A binder for this site on RsmG, the 16S rRNA methyltransferase from Bacillota, has to reconcile two kinds of chemistry. It must cover an oily surface of aromatic and aliphatic side chains while accommodating the charged residues around it, which are costly to bury without a partner.

Target sequence: MTTSIFAFEFYFDFNQPISICDVGAGAGFPSIPLKIMFPQLKVTIVDSLNKRIQFLNHLASELQLQDVSFIHDRAETFGKGVYRESYDVVTARAVARLSVLSELCLPLVKKGGQFVALKSSKGEEELEEAKFAISVLGGNVTETHTFELPEDAGERQMFIIDKKRQTPKKYPRKPGTPNKTPLLEK

The starting design is a three-helix minibinder of 65 residues: MSDEEREEQVRKIAEDLIKLAEALKAKNREVAKKFIKEIISRAVDAYDLEEEREYYLEDFEFLLQ

Predicted structure:
């Protein structure tokens, strides 16, 4: 009868004070529900749209959340700042190709931490396309988790990408460049 | 929407998020699904986030797995 709540719990002990950075999660989903369920998590959300950050600050005040940080910034700029390579887990969802998400996220992951990519259909094609970027950025794909959403909503994939090496200092490139010229095979 | 109306919507979202967390802990998928839909609808309306609706639904689906 017991069903798994979500794939994150399968790989991470959320009863530990794990630091999580969620890139582009404007309304705070799923990071805020996770924070409520697992109060020891340290959650950072980075988003370039100010009204999403306003919403998150208002929500966290109502919920009296501790150890949350909502950053109004571009991921490319944030990844060159003081929090570079400082997070245990970095997550992003299907707002760009995986190669682009990897350049935005891997620079934020500490060595020994993970980048978790949440993808819909075509995840295998995106993964193959992104292998070059992931390798250059210091990552290695170690797990692929596939699950089917209820009610014929389709398949989803979660990729676990271990941070094995430091990301070269030139990455992430200037804001806009990763999306405009993705880091693909030379 | 006025500032007062937005504050009330956020308060309702916060209340529903607590209930969602309780439903997730209890592994009550149907109750969790209900609150997810209500939360997203209010957030989209209160902060003019309509283009984000489907992405948020996808994000929440990982909580139901």
């Amino acid at each position: 009868m017991t069903t798994s709540i979500f794939a994150f719990e399968f790989y991470f002990d959320f009863n530990q004070p794990i630091s999580i950075c969620d890139v582009g999660a404007g309304a705070g989903f799923p990071s805020i529900p996770l924070k409520i369920m697992f109060p020891q998590l340290k959650v950072t959300i980075v988003d370039s749209l100010n009204k999403r950050i306003q919403f998150l600050n208002h929500l966290a005040s109502e919920l009296q959340l501790q150890d949350v940080s909502f950053i109004h910034d571009r991921a490319e700029t944030f990844g060159k700042g003081v929090y570079r390579e400082s997070y245990d887990v970095v997550t992003a969802r299907a707002v760009a190709r995986l190669s682009v998400l990897s350049e935005l996220c891997l620079p934020l992951v500490k060595k020994g931490g993970q980048f978790v990519a949440l993808k819909s259909s075509k995840g295998e094609e995106e993964l193959e396309e992104a292998k070059f970027a992931i390798s250059v950025l210091g990552g290695n794909v170690t797990e692929t988790h596939t699950f089917e959403l209820p009610e014929d909503a389709g398949e989803r994939q979660m990729f676990i990408i271990d941070k094995k090496r430091q990301t070269p200092k030139k990455y992430p490139r200037k804001p806009g460049t990763p999306n405009k010229t993705p880091l693909l095979e030379k | 929407m006025s500032d007062e109306e937005r504050e009330e919507q956020v308060r309702k979202i916060a209340e529903d998020l607590i209930k969602l967390a309780e439903a997730l802990k209890a592994k009550n998928r149907e109750v969790a699904k209900k609150f997810i839909k209500e939360i997203i609808s209010r957030a989209v309306d209160a902060y003019d986030l309509e283009e984000e609706r489907e992405y948020y639904l996808e994000d929440f689906e990982f909580l139901l797995q």

All structures and binding outcomes here are a model's predictions, not measurements. Each step alters the working design, the best so far, and is carried forward only if it ranks higher.

## Step 1: K25R

K25R, in helix 1, leaves predicted binding unchanged. Both side chains rest against target M37, and arginine adds a hydrogen bond to the backbone of target I36. That bond may simply replace one to water. K25 stays.

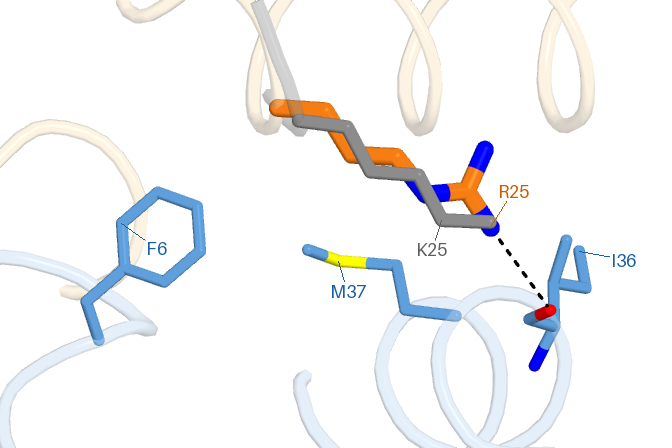
K25R beside target I36 and M37, with the old side chain gray, the new one orange and target residues blue. Only one of the repeated predictions is pictured each time, with dashes for its possible hydrogen bonds; only those that persist from model to model count as bonds in the text.

## Step 2: A21V

With A21V in helix 1, the variant ranks higher and becomes the working design. Alanine reaches only target I36, whereas valine also meets P33 and M37, probably filling this nonpolar patch more completely. Elsewhere, binder R11 gains a salt bridge to target E62, though binder E58 loses one to target R156.

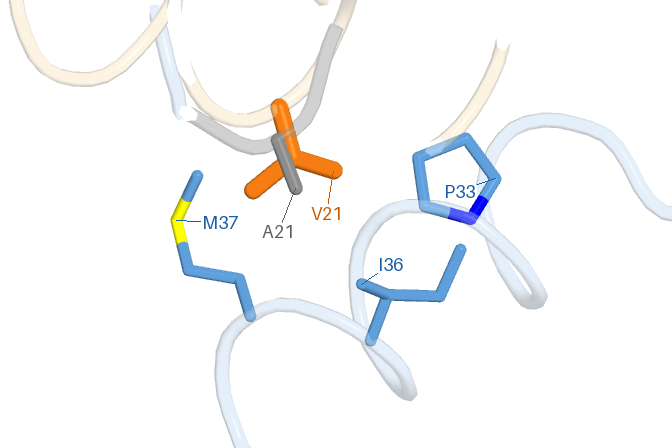
A21V with target P33, I36 and M37.

## Step 3: V10T, A14Y, I39Y, Y47L

Combining V10T and A14Y in helix 1 with I39Y and Y47L in helix 2 brings a large predicted loss. Threonine gives up valine's contacts with target L59 and E62, while the bulky Y14 lies against target E62 and L63. Binder Y39 trades contact with target F29 for a backbone hydrogen bond to target A27, and L47 cannot keep tyrosine's hydrogen bond to target H58. Any of these could contribute, and none is kept.

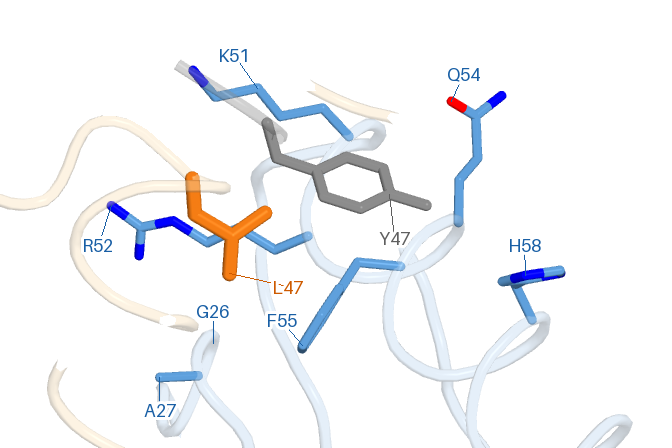
Y47L among target K51, R52, Q54, F55 and H58.

## Step 4: R11K

The helix 1 substitution R11K ranks about the same. Lysine still touches target E62 but forms no salt bridge, which suggests that this charge pair contributes little. The working design retains R11.

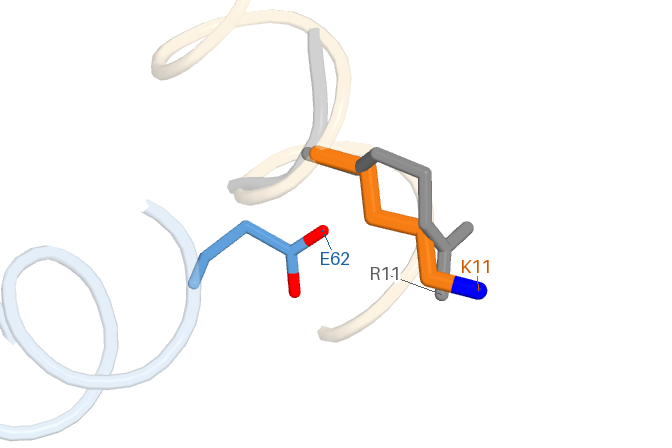
R11K next to target E62.

## Step 5: E7Q, A14V, D48N, E52I

Together, E7Q, A14V, D48N and E52I make no appreciable difference to predicted binding and are set aside. In helix 1, Q7 hydrogen-bonds to target H58 and E62, and V14 touches target E62 as well as L63. Loop residue N48 swaps a salt bridge with target K51 for a backbone hydrogen bond, while I52, in helix 3, forfeits those with target R52 and R93. Either these bridges are dispensable or the new contacts compensate.

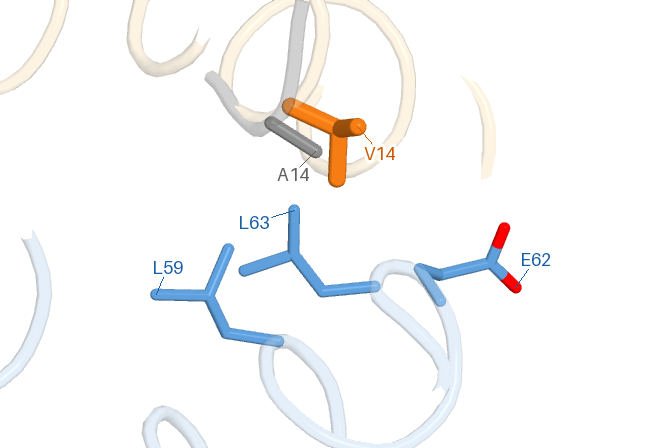
A14V near target L59, E62 and L63.

## Step 6: I39E, D48E

A variant carrying I39E and D48E ranks far lower and is dropped. The loop's longer acid preserves the salt bridge to target K51. In helix 2, glutamate still lies against target F29, placing a charge where isoleucine offers a hydrocarbon surface. That mismatch is the likelier cause, although neither substitution is tested alone.

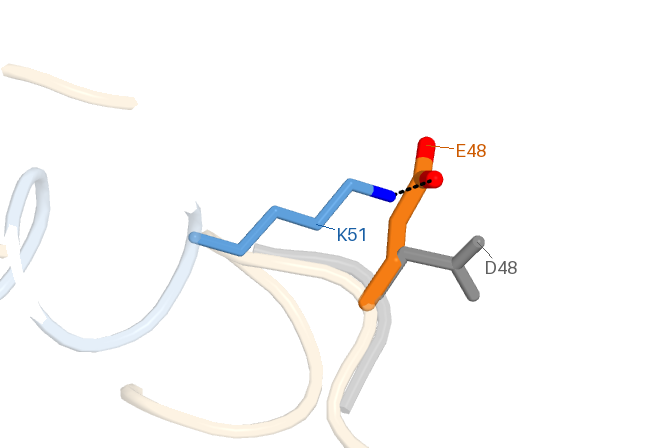
D48E beside target K51.

## Step 7: D48W, Q65W

D48W in the loop and Q65W at the C-terminus leave the ranking level. W48 exchanges the salt bridge to target K51 for contact with target A27, F29 and F55. W65 keeps target F147 and meets A7 instead of L149. Added nonpolar contact may offset the lost charge pair, and neither tryptophan is adopted.

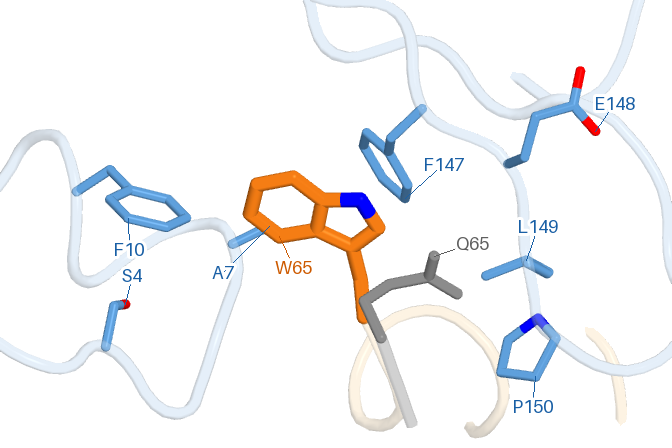
Q65W with target A7, F147 and L149.

## Step 8: A14L, V21A, F62R, Q65R

A14L, V21A, F62R and Q65R make the design far less likely to bind, by the model, and are discarded. The variant cannot be placed reliably on the target, so only the old contacts offer clues. V21A undoes the earlier gain, and F62R puts a charge where a helix 3 ring meets target L118, F147 and R156. Both new arginines might be repelled by target R156.

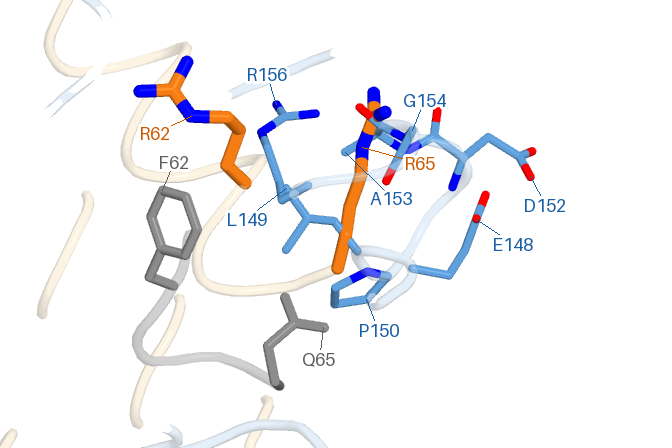
Q65R and F62R, laid onto the earlier design's pose, near target L149, P150 and R156.

## Step 9: L49Q

After L49Q in the binder's loop, predicted binding is unchanged. Leucine leans on target K51, whereas glutamine finds no lasting partner, so the leucine contact appears to matter little. Binder Y47 also loses its hydrogen bond to target H58 without evident cost. Leucine stays.

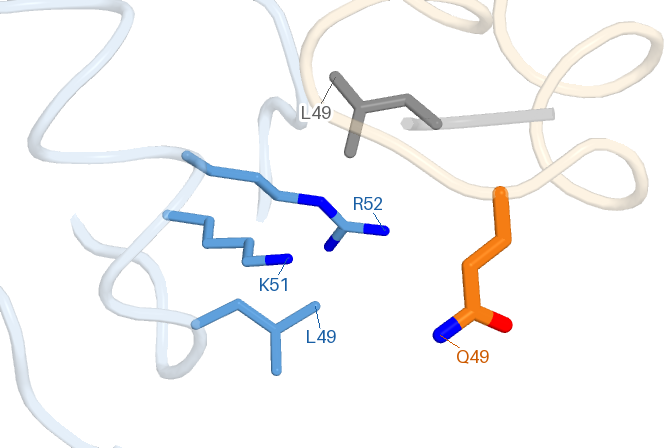
Binder L49Q near target L49, K51 and R52.

## Step 10: L49M, Y56F

Pairing L49M in the loop with Y56F in helix 3 yields a predicted gain, and both enter the working design. Methionine lies along target R52 as well as K51. Phenylalanine keeps target G26 and A27 and also reaches R52. Covering the hydrocarbon stem of this arginine may be what helps, but the credit cannot be divided.

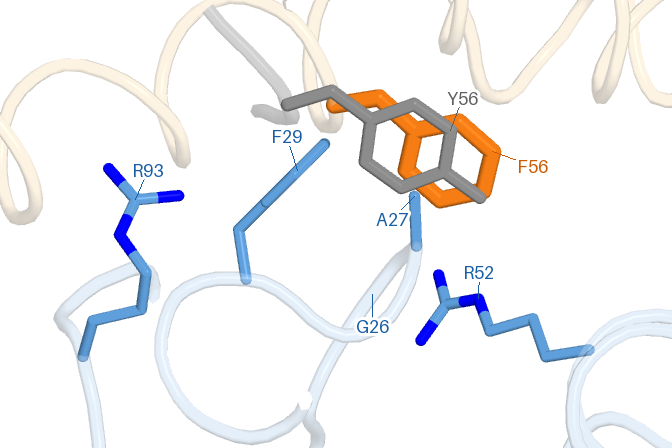
Y56F with target G26, A27 and R52.

## Step 11: E7D, R29K, F56Y, F62M

The set E7D, R29K, F56Y and F62M ranks level with the working design and is not retained. D7 hydrogen-bonds to target H58, while K29, in helix 2, lets go of target P150. Y56 bonds to the backbone of target A27, and M62 fits against target L118, F147, L149 and R156. Methionine seems a workable replacement for the ring, and removing the hydroxyl at binder position 56 may not be essential, though opposing effects could cancel.

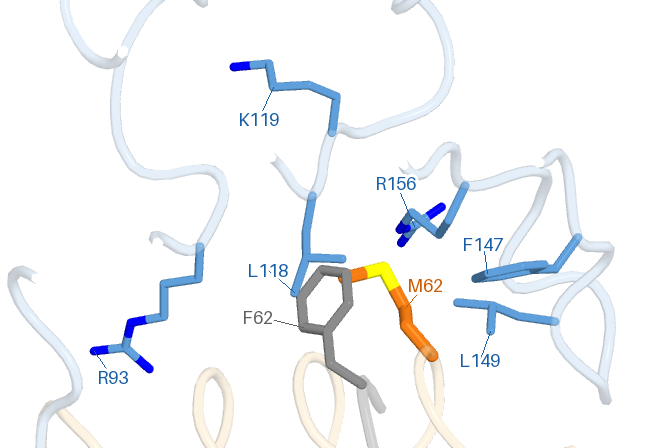
F62M among target L118, F147, L149 and R156.

## Step 12: E7V, D48E, M49I, E52I

With E7V, D48E, M49I and E52I, predicted binding is reduced. V7 loses touch with target H58, E48 keeps the bridge to target K51, and I49 meets target F55 in place of K51. I52 gives up its salt bridge to target R52 and rests on A27. The whole binder also shifts, making any single cause hard to identify. The working design stands.

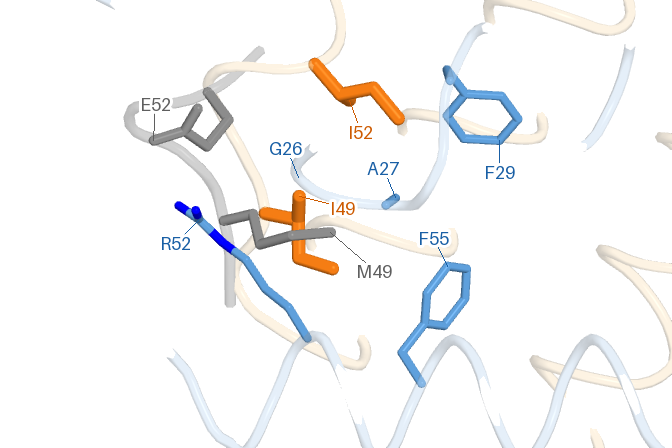
M49I and E52I near target A27, R52 and F55, with the old binder laid onto the new pose.

## Step 13: L17N, E30D, K33I, Q65V

L17N, E30D, K33I and Q65V produce a design that is more likely to bind, by the model, and all are carried forward. The terminal valine loses a backbone hydrogen bond to target I5 but adds target L149 and R156 to its contacts with A7 and F147, a plausible source of the gain.

The rest is less intuitive. In helix 1, N17 leaves target P33 and L59 for I36, as binder I18 and L20 settle against target I36 and P33 respectively. In helix 2, D30 remains near the like charge of target E151, and I33 loses lysine's salt bridge to it. Only the combination is shown to be favorable.

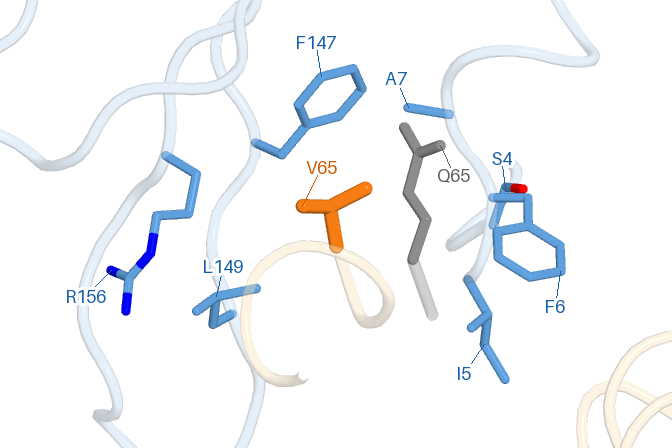
Q65V with target A7, F147, L149 and R156.

## Step 14: E7D

On its own, E7D in helix 1 brings neither a predicted gain nor a loss. The shorter acid hydrogen-bonds to target H58 where glutamate rests against it, apparently an even exchange. E7 remains.

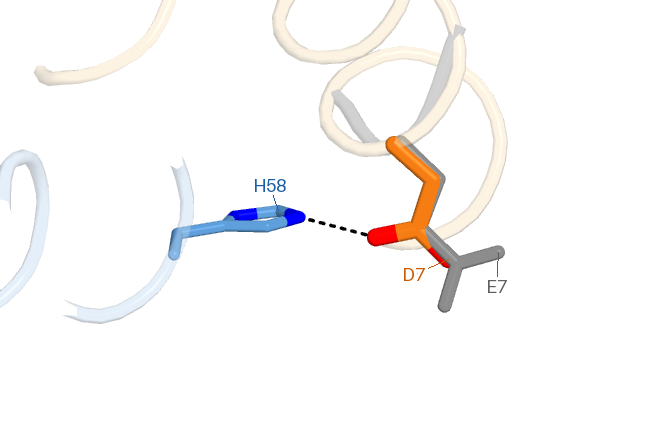
E7D next to target H58.

## Step 15: I13V, E58L

The variant with I13V in helix 1 and E58L in helix 3 ranks lower and is left behind. Valine still touches target F55 and L59, perhaps less snugly. Leucine only grazes target R93 and V95, replacing an acid that has no steady partner but may suit the nearby positive charge. The contacts do not clearly explain this loss.

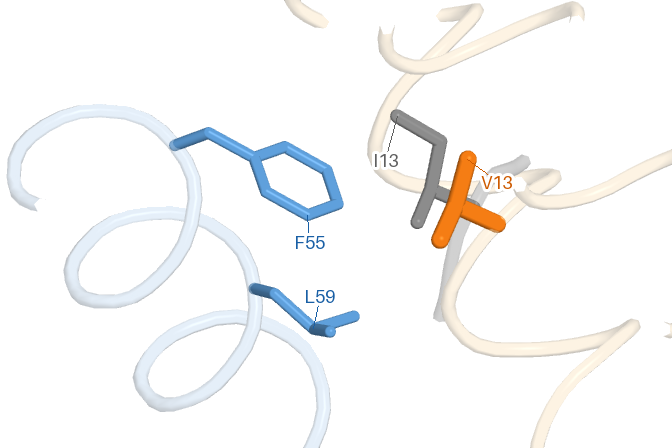
I13V beside target F55 and L59.

## Step 16: A14L, Y47F

When A14L and Y47F are combined, predicted binding is greatly reduced, so neither is kept. In helix 2, F47 retains target Q54 and F55 and touches H58 without hydrogen-bonding to it. In helix 1, L14 meets target L63 but no longer E62, and binder I18 parts from target I36 and L63. Because the same hydrogen bond disappears harmlessly in step 9, crowding by leucine is a reasonable suspect, though unproven.

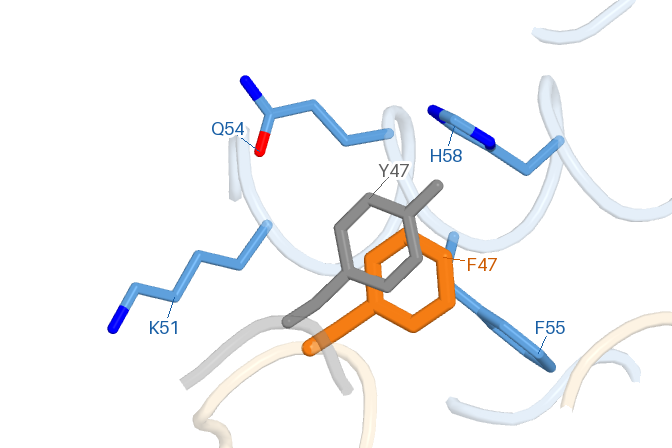
Y47F with target Q54, F55 and H58.

## Step 17: D48G

The loop substitution D48G gives a predicted loss, and aspartate stays. Glycine merely brushes target K51, losing both the salt bridge and the backbone hydrogen bond. Variants with asparagine or tryptophan here hold their rank without that bridge, so the trouble may be that glycine offers nothing in exchange and loosens the loop.

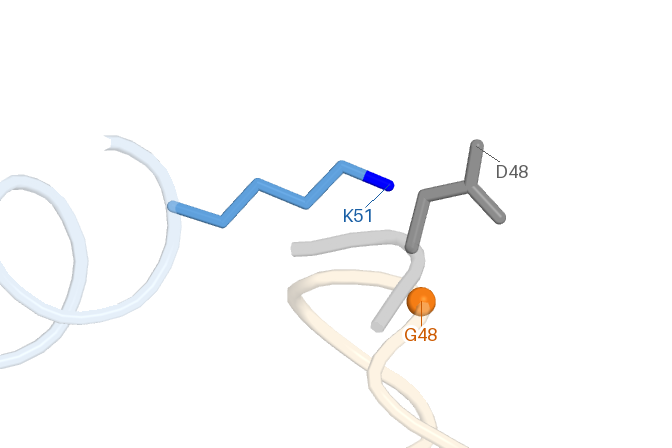
D48G beside target K51.

## The resulting design

The best design combines A21V, L49M, Y56F, L17N, E30D, K33I and Q65V, and ranks far higher than the start: MSDEEREEQVRKIAEDNIKLVEALKAKNRDVAIKFIKEIISRAVDAYDMEEEREYFLEDFEFLLV

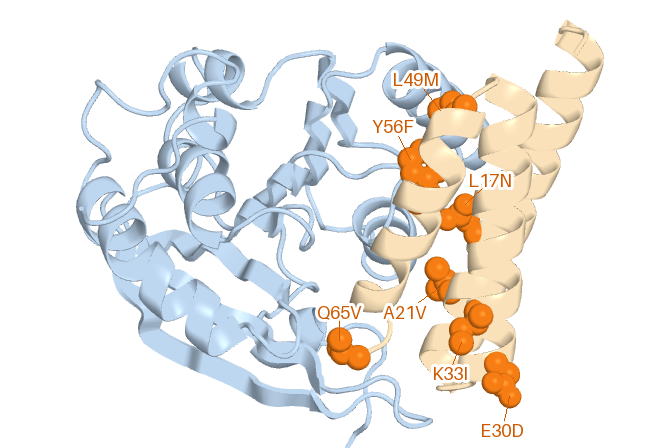
The final complex, with the target pale blue, the binder pale orange and side chains that differ from the start as orange spheres.

The predictions favor well-fitted nonpolar side chains across this site. The clearest case is valine at binder position 21, against target P33, I36 and M37. Support from combined substitutions extends to I13 and Y47 on target F55, I39 on target F29, M49 and F56 around target R52, and F62 and V65 in the region of target L118, F147 and L149. At the polar rim, binder positions 7, 11 and 25 tolerate conservative swaps, while position 48 prefers a side chain that engages the target, such as aspartate paired with target K51.

They disfavor glycine at binder position 48 and, with less certainty because the substitutions come in groups, charge at 39 or 62, residues larger than valine at 14, and replacement of Y47. An extra hydrogen bond alone is no assurance of a predicted gain.